The starting design is an antibody Fv set against a bacterial acyl carrier protein.

Target sequence: MNSMHAEIRSFVVTNFLFGDTSRAPGDADSLLATGVVDSTGVLELVEFLEGDLGVPVADHETVPANLDSIDNIARFVDKKRAGVSA

Starting design: VH: EVQLVESGGGLVQPGGSLRLSCAASGFDSDYDIVHWVRQAPGKGLEWVASIDLYIGRTYYADSVKGRFTISADTSKNTAYLQMNSLRAEDTAVYYCARNTGKSLYSLYMAYWGQGTLVTVSS VL: DIQMTQSPSSLSASVGDRVTITCRASQSIRRGFAWYQQKPGKAPKLLIYSASKLQSGVPSRFSGSRSGTDFTLTISSLQPEDFATYYCQQYRRYPFTFGEGTKVEIK

The predicted pose of the binder on its target:
Amino acid sequence: MNSMHAEIRSFVVTNFLFGDTSRAPGDADSLLATGVVDSTGVLELVEFLEGDLGVPVADHETVPANLDSIDNIARFVDKKRAGVSA
Amino acid sequence: EVQLVESGGGLVQPGGSLRLSCAASGFDSDYDIVHWVRQAPGKGLEWVASIDLYIGRTYYADSVKGRFTISADTSKNTAYLQMNSLRAEDTAVYYCARNTGKSLYSLYMAYWGQGTLVTVSS
Amino acid sequence: DIQMTQSPSSLSASVGDRVTITCRASQSIRRGFAWYQQKPGKAPKLLIYSASKLQSGVPSRFSGSRSGTDFTLTISSLQPEDFATYYCQQYRRYPFTFGEGTKVEIK
């Protein structure tokens, strides 16, 4: 039904853009550089990953390579579910 | 091994200017956010400003917005707080604070300098 | 802006006492919350981050918990070095805000 990208994209639009799909970033766009996610928005993103997706996130894993785009987040979730250390 | 050192405090008249420095050493950081926090004599802690060195974004308390500017020179591992149009209510010890900078999640203030006193009085 | 209401403003306690300090956020901050200790003439020291995680080097007698927007710092058995002022802080949203502080004094 929903792809991983679709679920992550829906969270980003709902939580950071207040439902405004016209402002939705591309899946490869930087969430930080575009201002969609500010420095405090990473806390909300981690809460989503742990609470809604069941993906534990270690402090050292909260880095741009894992979290700074919808693509990065999807890849990170895939790695964690496959048992590969991020 | 990790150290933050503030400097540049002193006595200044109302309307005057000062620039505070926060020199960092012993940090190995990629995603650094530097905070300035002040404490008026006998009072609590007040957040003043932050700079996100990864994307260059700055944030200010309403009480200082338009008068204070936070900046950094990463080649010197030093952050600055330029304080203009100073008022008596800006009198405080000014601390810089930060985390290790190894992750974006770490906005809490794990490391603090010793503070530098700014006194605004005629 | 998110207001942090800290209580009590002061308390007196004896060595060995269990001490509880509370802080309430005016809106949800989830785990974007920290506790700091400050002794006279010194910079603040981080005790607890993410509402309940103990900072490295902080004694295990300190603990933090969250229930909704209510946050609690507990010192299970007060030691002489724990007489200080304690501040809560939210870092969920700018502007970051601190509670007014709780001074813990020897009885």

Numbering runs sequentially along each chain. Antibody residues are marked heavy or light, and all others belong to the target. The heavy chain's CDR-H3 loop lies across a largely nonpolar patch that includes Leu32, Val42, Leu43 and Thr62, while basic light-chain residues pair with the acidic Glu44, Glu47, Glu50 and Asp59.

However plausible, every structure and binding effect here is computed, not measured. Each mutant is built from and compared with the reference, the best design so far.

## Mutant 1

Light Arg30 forms a salt bridge with Glu47, and light Gly32 only grazes Leu43. What does light Arg30→Glu + Gly32→Leu do to the starting design?

Prediction: Binding is far weaker, and no reliable pose emerges. The glutamate may be repelled by Glu47, or the leucine may lack room.

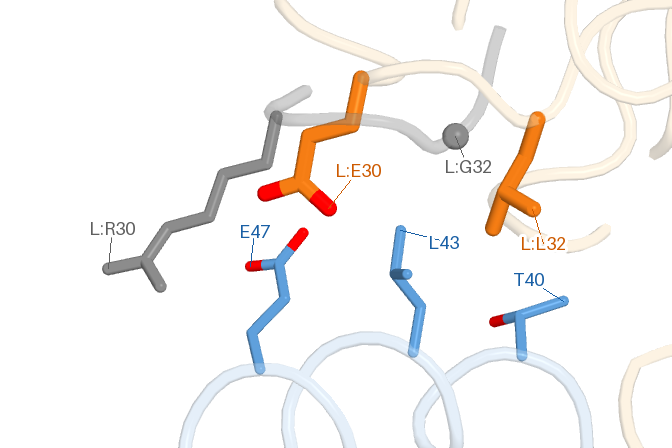
Light Arg30→Glu + Gly32→Leu near Thr40, Leu43 and Glu47, with old side chains gray, new ones orange and target residues blue. In every panel, a dashed line is a polar contact in that particular model; the text goes by what most predictions agree on, which may be fewer bonds.

## Mutant 2

Heavy Asp52 brushes Ser39. Heavy Leu104, in CDR-H3, packs against Leu32, Val42, Thr62, Val63 and Pro64 and shares a backbone hydrogen bond with Thr62. How does heavy Asp52→Phe + Leu104→Asn fare?

Prediction: It underperforms badly in silico, with no dependable placement on the target. Polar asparagine probably suits the greasy pocket poorly, though the phenylalanine could also interfere.

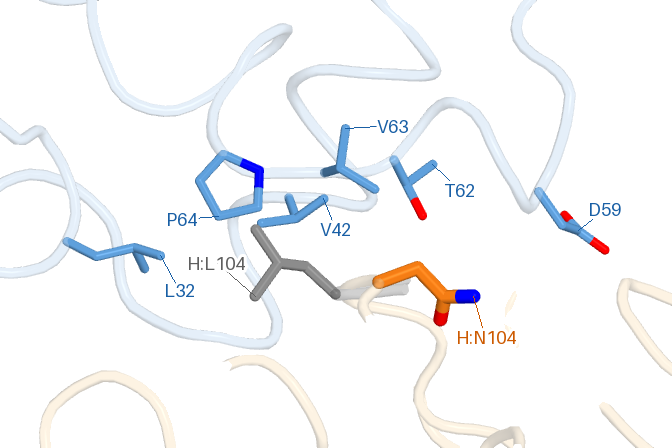
Heavy Leu104→Asn among Leu32, Val42, Thr62, Val63 and Pro64.

## Mutant 3

Near the pocket holding heavy Leu104, heavy Leu107 rests on Ser39 and Thr40. What follows from heavy Leu104→Trp + Leu107→Glu?

Prediction: Computed binding is much weaker, and the pose is too uncertain to read. Tryptophan may overfill the pocket, and glutamate would be costly to bury against an acidic target.

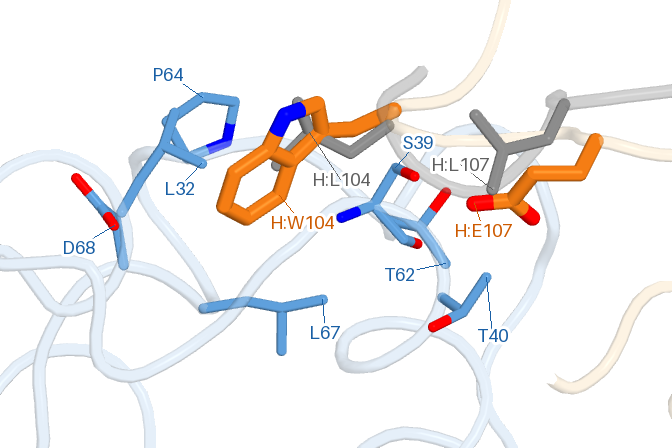
Heavy Leu104→Trp + Leu107→Glu with Leu32, Ser39, Thr40, Thr62 and Pro64.

## Mutant 4

Heavy Tyr105 lies against Leu43, Val46 and Thr62. What is the effect of heavy Tyr105→Ile?

Prediction: The mutant outperforms the reference in silico and replaces it. Isoleucine keeps Leu43 and Thr62, gives up Val46 and adds Val42 and Asp59. In CDR-H2, heavy Asp52 now hydrogen-bonds to Ser39 as light Tyr94 lets go of it, and heavy Ile55 and Tyr59 engage Asp38. The compact, branched side chain may let the heavy chain settle closer.

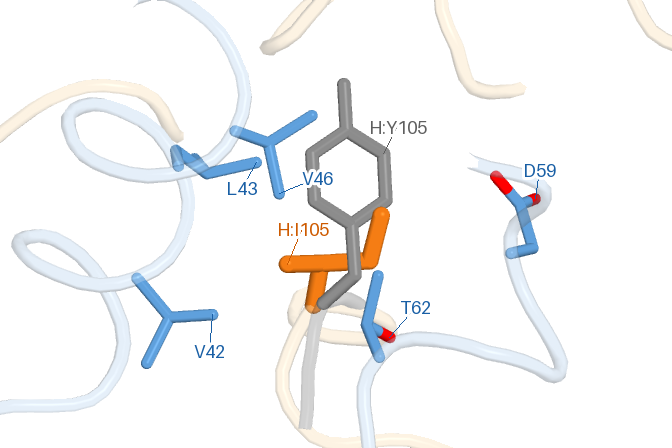
Heavy Tyr105→Ile beside Val42, Leu43, Val46, Asp59 and Thr62.

## Mutant 5

With heavy Asp52 bonded to Ser39 and heavy Leu104 in its pocket, how does heavy Asp52→Tyr + Leu104→Val compare?

Prediction: Modelled binding is far weaker. Tyrosine keeps the Ser39 bond, but valine falls short of Leu32 and Val63, and the heavy-chain contacts with Asp38 disappear. An underfilled pocket, crowding by the tyrosine, or both could be responsible.

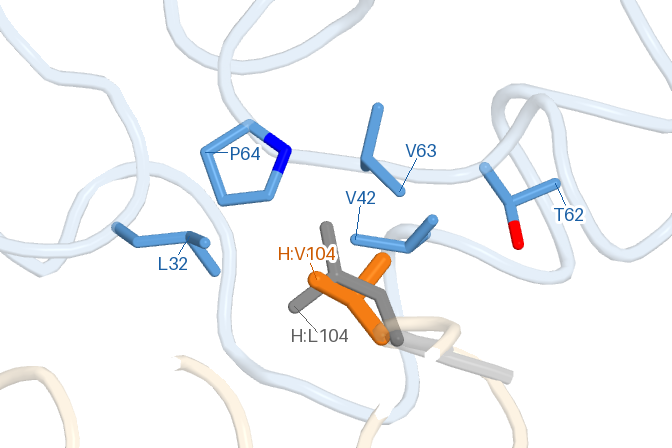
Heavy Leu104→Val with Leu32, Val42, Thr62, Val63 and Pro64.

## Mutant 6

Heavy Tyr31 touches Val63 and Pro64, while light Arg30 now leans on Glu47 without a salt bridge. What about heavy Tyr31→Met + light Arg30→His?

Prediction: Performance in silico is about level, so the reference stays. Methionine finds no lasting contact, and light Lys53 loses its salt bridge to Asp59. Histidine stays on Glu47 and hydrogen-bonds to Glu50. Gains and losses may cancel, or these positions may matter little.

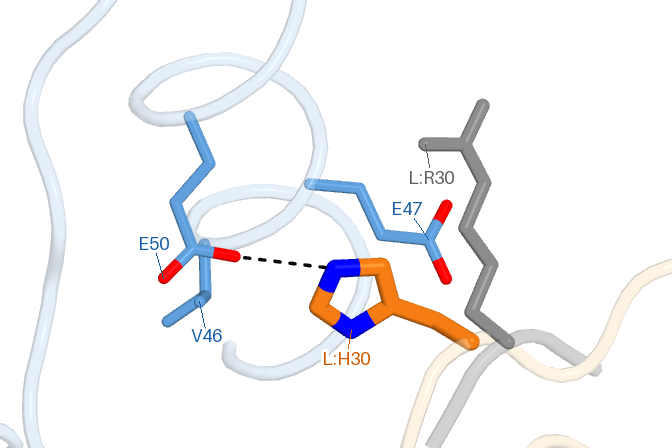
Light Arg30→His near Val46, Glu47 and Glu50.

## Mutant 7

Light Phe96, in CDR-L3, packs against Thr40. What happens with light Phe96→Leu?

Prediction: Weaker binding is expected. Leucine makes no stable contact with the target, and heavy Ile105 leaves Asp59. The ring's reach seems necessary to meet Thr40.

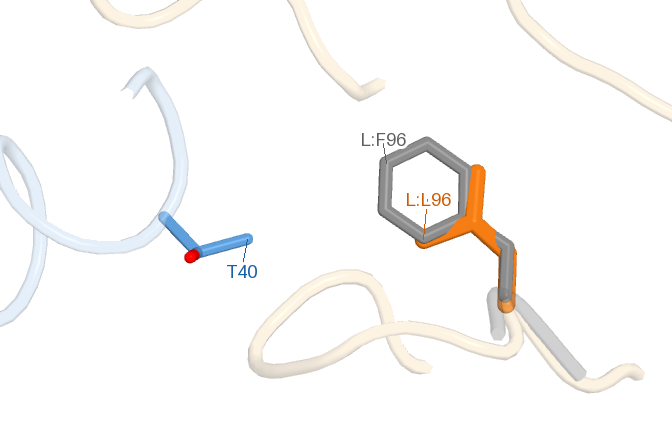
Light Phe96→Leu opposite Thr40.

## Mutant 8

In the same loop, light Tyr91 meets Leu43 and light Tyr94 meets Thr40. Where does light Tyr91→His + Tyr94→Leu land?

Prediction: It underperforms by a wide margin in silico. Both new side chains merely skim the target, and heavy Tyr59 shifts from Asp38 to Ser39. The smaller residues probably leave gaps, though their separate effects are unknown.

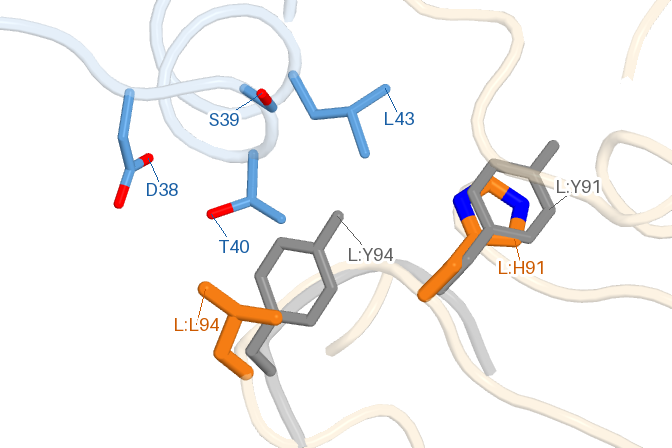
Light Tyr91→His + Tyr94→Leu with Asp38, Ser39, Thr40 and Leu43.

## Mutant 9

Heavy Leu107 covers Ser39 and Thr40. How does heavy Leu107→Tyr alter the fit?

Prediction: The computed binding is far weaker. Tyrosine keeps both contacts and bonds to the Ser39 backbone, yet CDR-H2 loses its hold on Asp38 and Ser39. The bulky ring likely displaces neighbours worth more than the added bond.

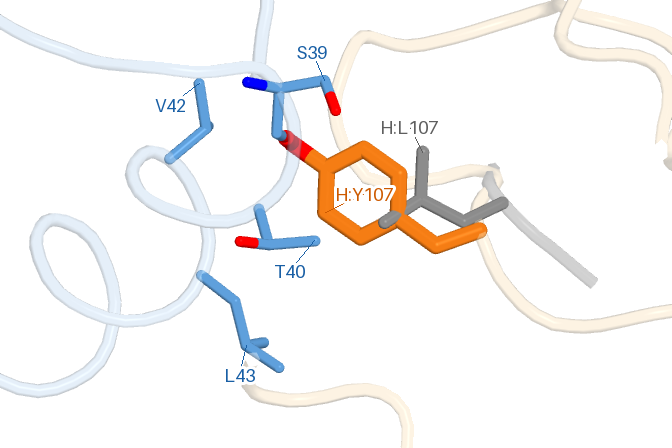
Heavy Leu107→Tyr near Ser39, Thr40, Val42 and Leu43.

## Mutant 10

Light Tyr49, a framework residue, only just reaches Asp59. Does light Tyr49→Trp change the picture?

Prediction: Binding is essentially unchanged in silico, and the reference stands. Tryptophan packs against Asp59, but laying a ring on a charged side chain apparently earns little.

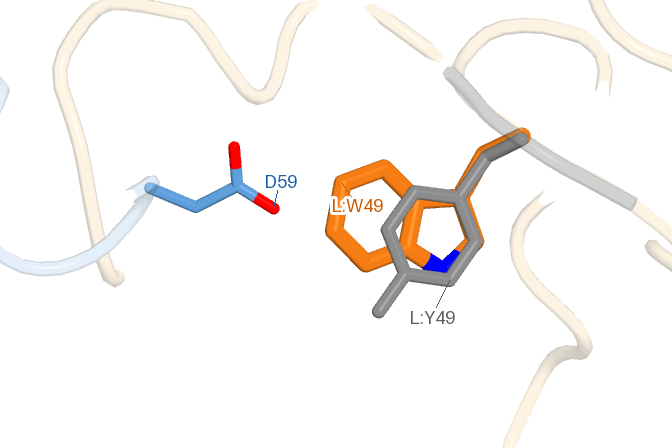
Light Tyr49→Trp beside Asp59.

## Mutant 11

Light Arg31 forms a salt bridge with Glu50, and light Tyr49 grazes Asp59. What comes of light Arg31→Leu + Tyr49→His?

Prediction: This mutant underperforms in silico. Leucine has no persistent target contact, while histidine still grazes Asp59. The lost charge pair is the likelier cause, though neither edit is tested alone.

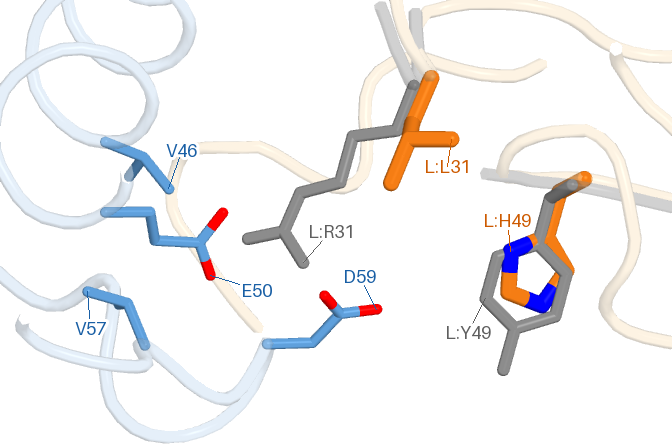
Light Arg31→Leu + Tyr49→His with Val46, Glu50, Val57 and Asp59.

## Mutant 12

Heavy Arg57 skims Gly35 and Asp38, and light Arg30 rests on Glu47. How does heavy Arg57→Asn + light Arg30→Ala perform?

Prediction: Modelled binding is stronger, making this the new reference. Asparagine still skims Asp38, and alanine still meets Glu47. Heavy Ser103 gains a hydrogen bond to the Asp59 backbone, and light Ser50 also bonds to Asp59. Neither arginine held a salt bridge in the previous reference, so shortening them may allow closer seating at little cost. The credit cannot be divided between the edits.

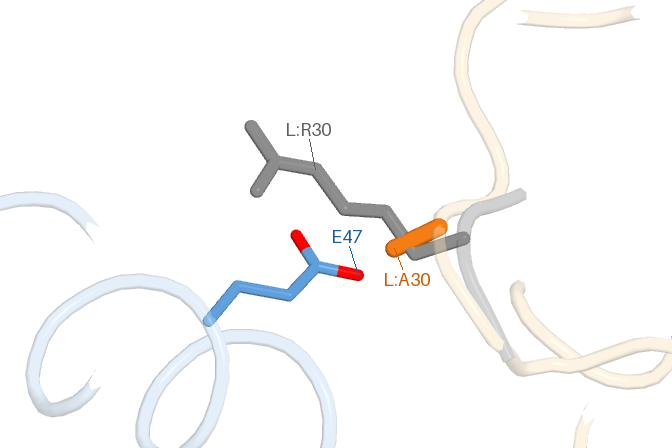
Light Arg30→Ala facing Glu47.

## Mutant 13

Heavy Tyr54 touches Pro64, one wall of the pocket around heavy Leu104. What results from heavy Tyr54→Leu + Leu104→Phe?

Prediction: Much weaker binding is computed. The new leucine loses steady contact with the target. Phenylalanine occupies the pocket but makes less contact with Thr62, and hydrogen bonds to Asp38 and the Asp59 backbone vanish. The ring may shift the loop, compounding the loss at Pro64.

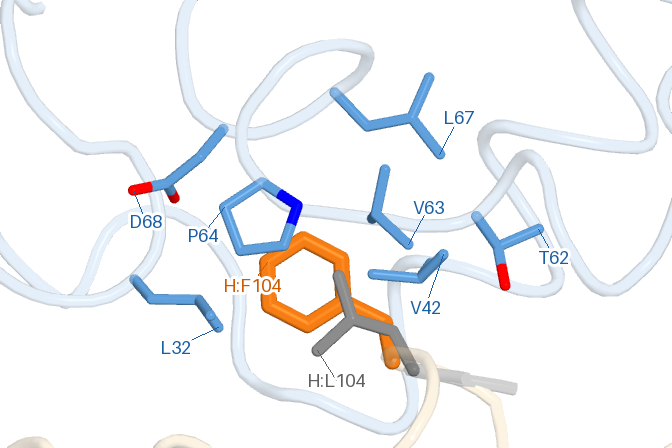
Heavy Leu104→Phe among Leu32, Val42, Thr62, Val63 and Pro64.

## Mutant 14

Heavy Leu107 still sits on Ser39 and Thr40. How does heavy Leu107→Asn compare?

Prediction: It underperforms heavily in silico. Asparagine bonds to the Ser39 backbone but leaves Thr40, and CDR-H2 loses its hydrogen bonds to Asp38 and Ser39. Taken with the tyrosine result, this suggests the site needs leucine's nonpolar shape more than another hydrogen bond.

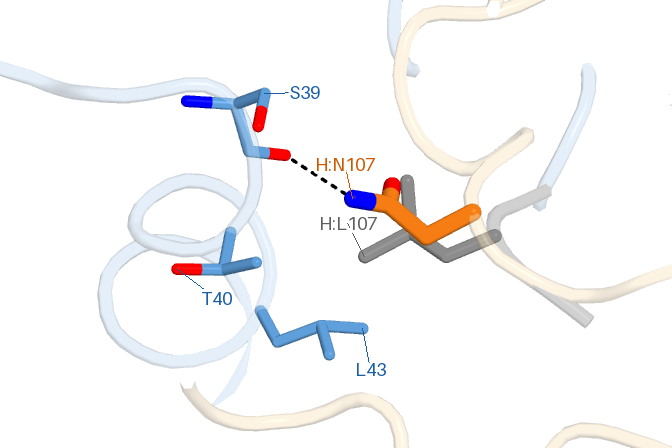
Heavy Leu107→Asn near Ser39, Thr40 and Leu43.

## Mutant 15

Light Ser50, in CDR-L2, hydrogen-bonds to Asp59. What does light Ser50→Tyr do?

Prediction: Expected binding is weaker. Tyrosine brushes Leu43, Val46, Glu50 and Asp59 without gripping any. Heavy Ser103 and light Arg31 both lose their links to Asp59, and the arginine also releases the Val57 backbone. The ring probably crowds this polar network.

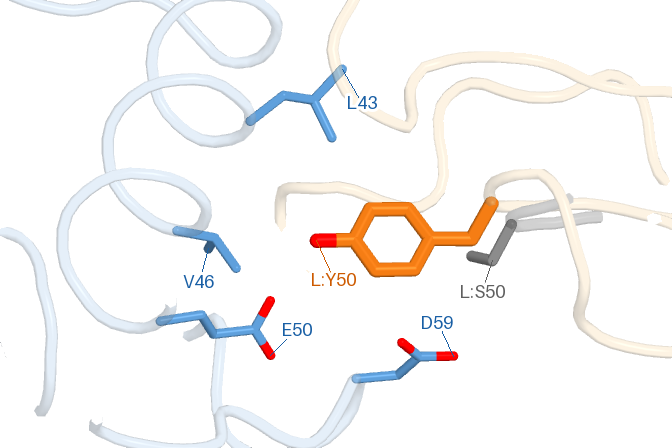
Light Ser50→Tyr with Leu43, Val46, Glu50 and Asp59.

## Mutant 16

In CDR-H2, heavy Tyr54 packs against Pro64 and heavy Asn57 lightly touches Asp38. How does heavy Tyr54→Thr + Asn57→Pro turn out?

Prediction: The mutant underperforms in silico, with neither new residue keeping a stable contact. Threonine is probably too short to reach Pro64, and proline may constrain the loop.

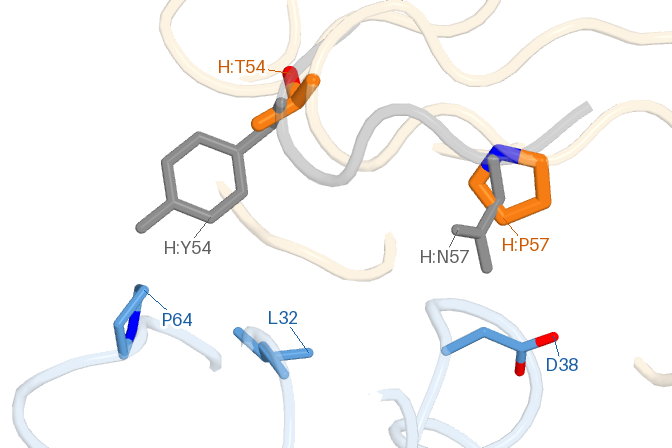
Heavy Tyr54→Thr + Asn57→Pro near Leu32, Asp38 and Pro64.

## Mutant 17

Heavy Tyr31 rests on Pro64, and light Tyr49 grazes Asp59. What is the outcome of heavy Tyr31→Met + light Tyr49→Asn?

Prediction: Binding is weaker in the model. Methionine keeps Pro64, but asparagine loses touch with the target. Light Ser50 releases Asp59, light Arg31 releases Val57, and heavy Ile55 leaves Asp38. Since the methionine appeared in a neutral mutant earlier, suspicion leans toward the asparagine, which may support its neighbours less well than a ring.

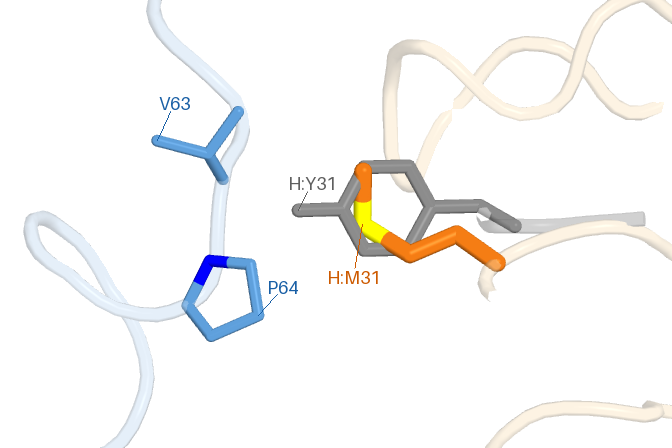
Heavy Tyr31→Met beside Val63 and Pro64.

## The resulting design

The best design overall is mutant 12, carrying heavy Tyr105→Ile + heavy Arg57→Asn + light Arg30→Ala. Its predicted binding is far stronger than the starting design's, and its interface is modelled with confidence.

Final design: VH: EVQLVESGGGLVQPGGSLRLSCAASGFDSDYDIVHWVRQAPGKGLEWVASIDLYIGNTYYADSVKGRFTISADTSKNTAYLQMNSLRAEDTAVYYCARNTGKSLISLYMAYWGQGTLVTVSS VL: DIQMTQSPSSLSASVGDRVTITCRASQSIARGFAWYQQKPGKAPKLLIYSASKLQSGVPSRFSGSRSGTDFTLTISSLQPEDFATYYCQQYRRYPFTFGEGTKVEIK

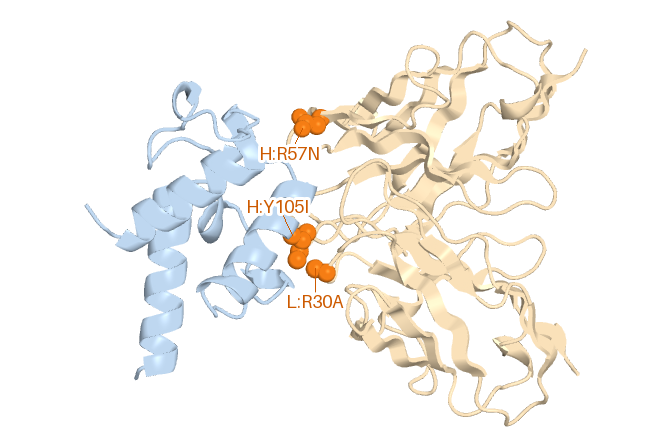
The final complex, with the target pale blue, the binder pale orange and side chains that differ from the start shown as orange spheres.

## What this target wants

The predictions favor medium-sized aliphatic side chains in CDR-H3: heavy Leu104 in the pocket formed by Leu32, Val42, Thr62, Val63 and Pro64, heavy Ile105 against Val42 and Leu43, and heavy Leu107 over Ser39 and Thr40. Every mutant replacing either leucine fares far worse, although heavy position 104 is never edited alone.

Around this core they favor aromatic rings, with light Tyr91 on Leu43, light Tyr94 and Phe96 on Thr40, and heavy Tyr54 on Pro64. Heavy Asp52 and Tyr59 supply hydrogen bonds to Ser39 and Asp38, while the small heavy Ser103 and light Ser50 bond to Asp59.

Along the acidic edge, positive charge appears useful where it forms salt bridges, as with light Arg31 and the untested light Arg92 and Arg93. Shorter, neutral residues serve at light position 30 and heavy position 57. The predictions argue against shrinking the contacting rings, adding bulk at light position 50, or trading a snug nonpolar fit for one extra hydrogen bond.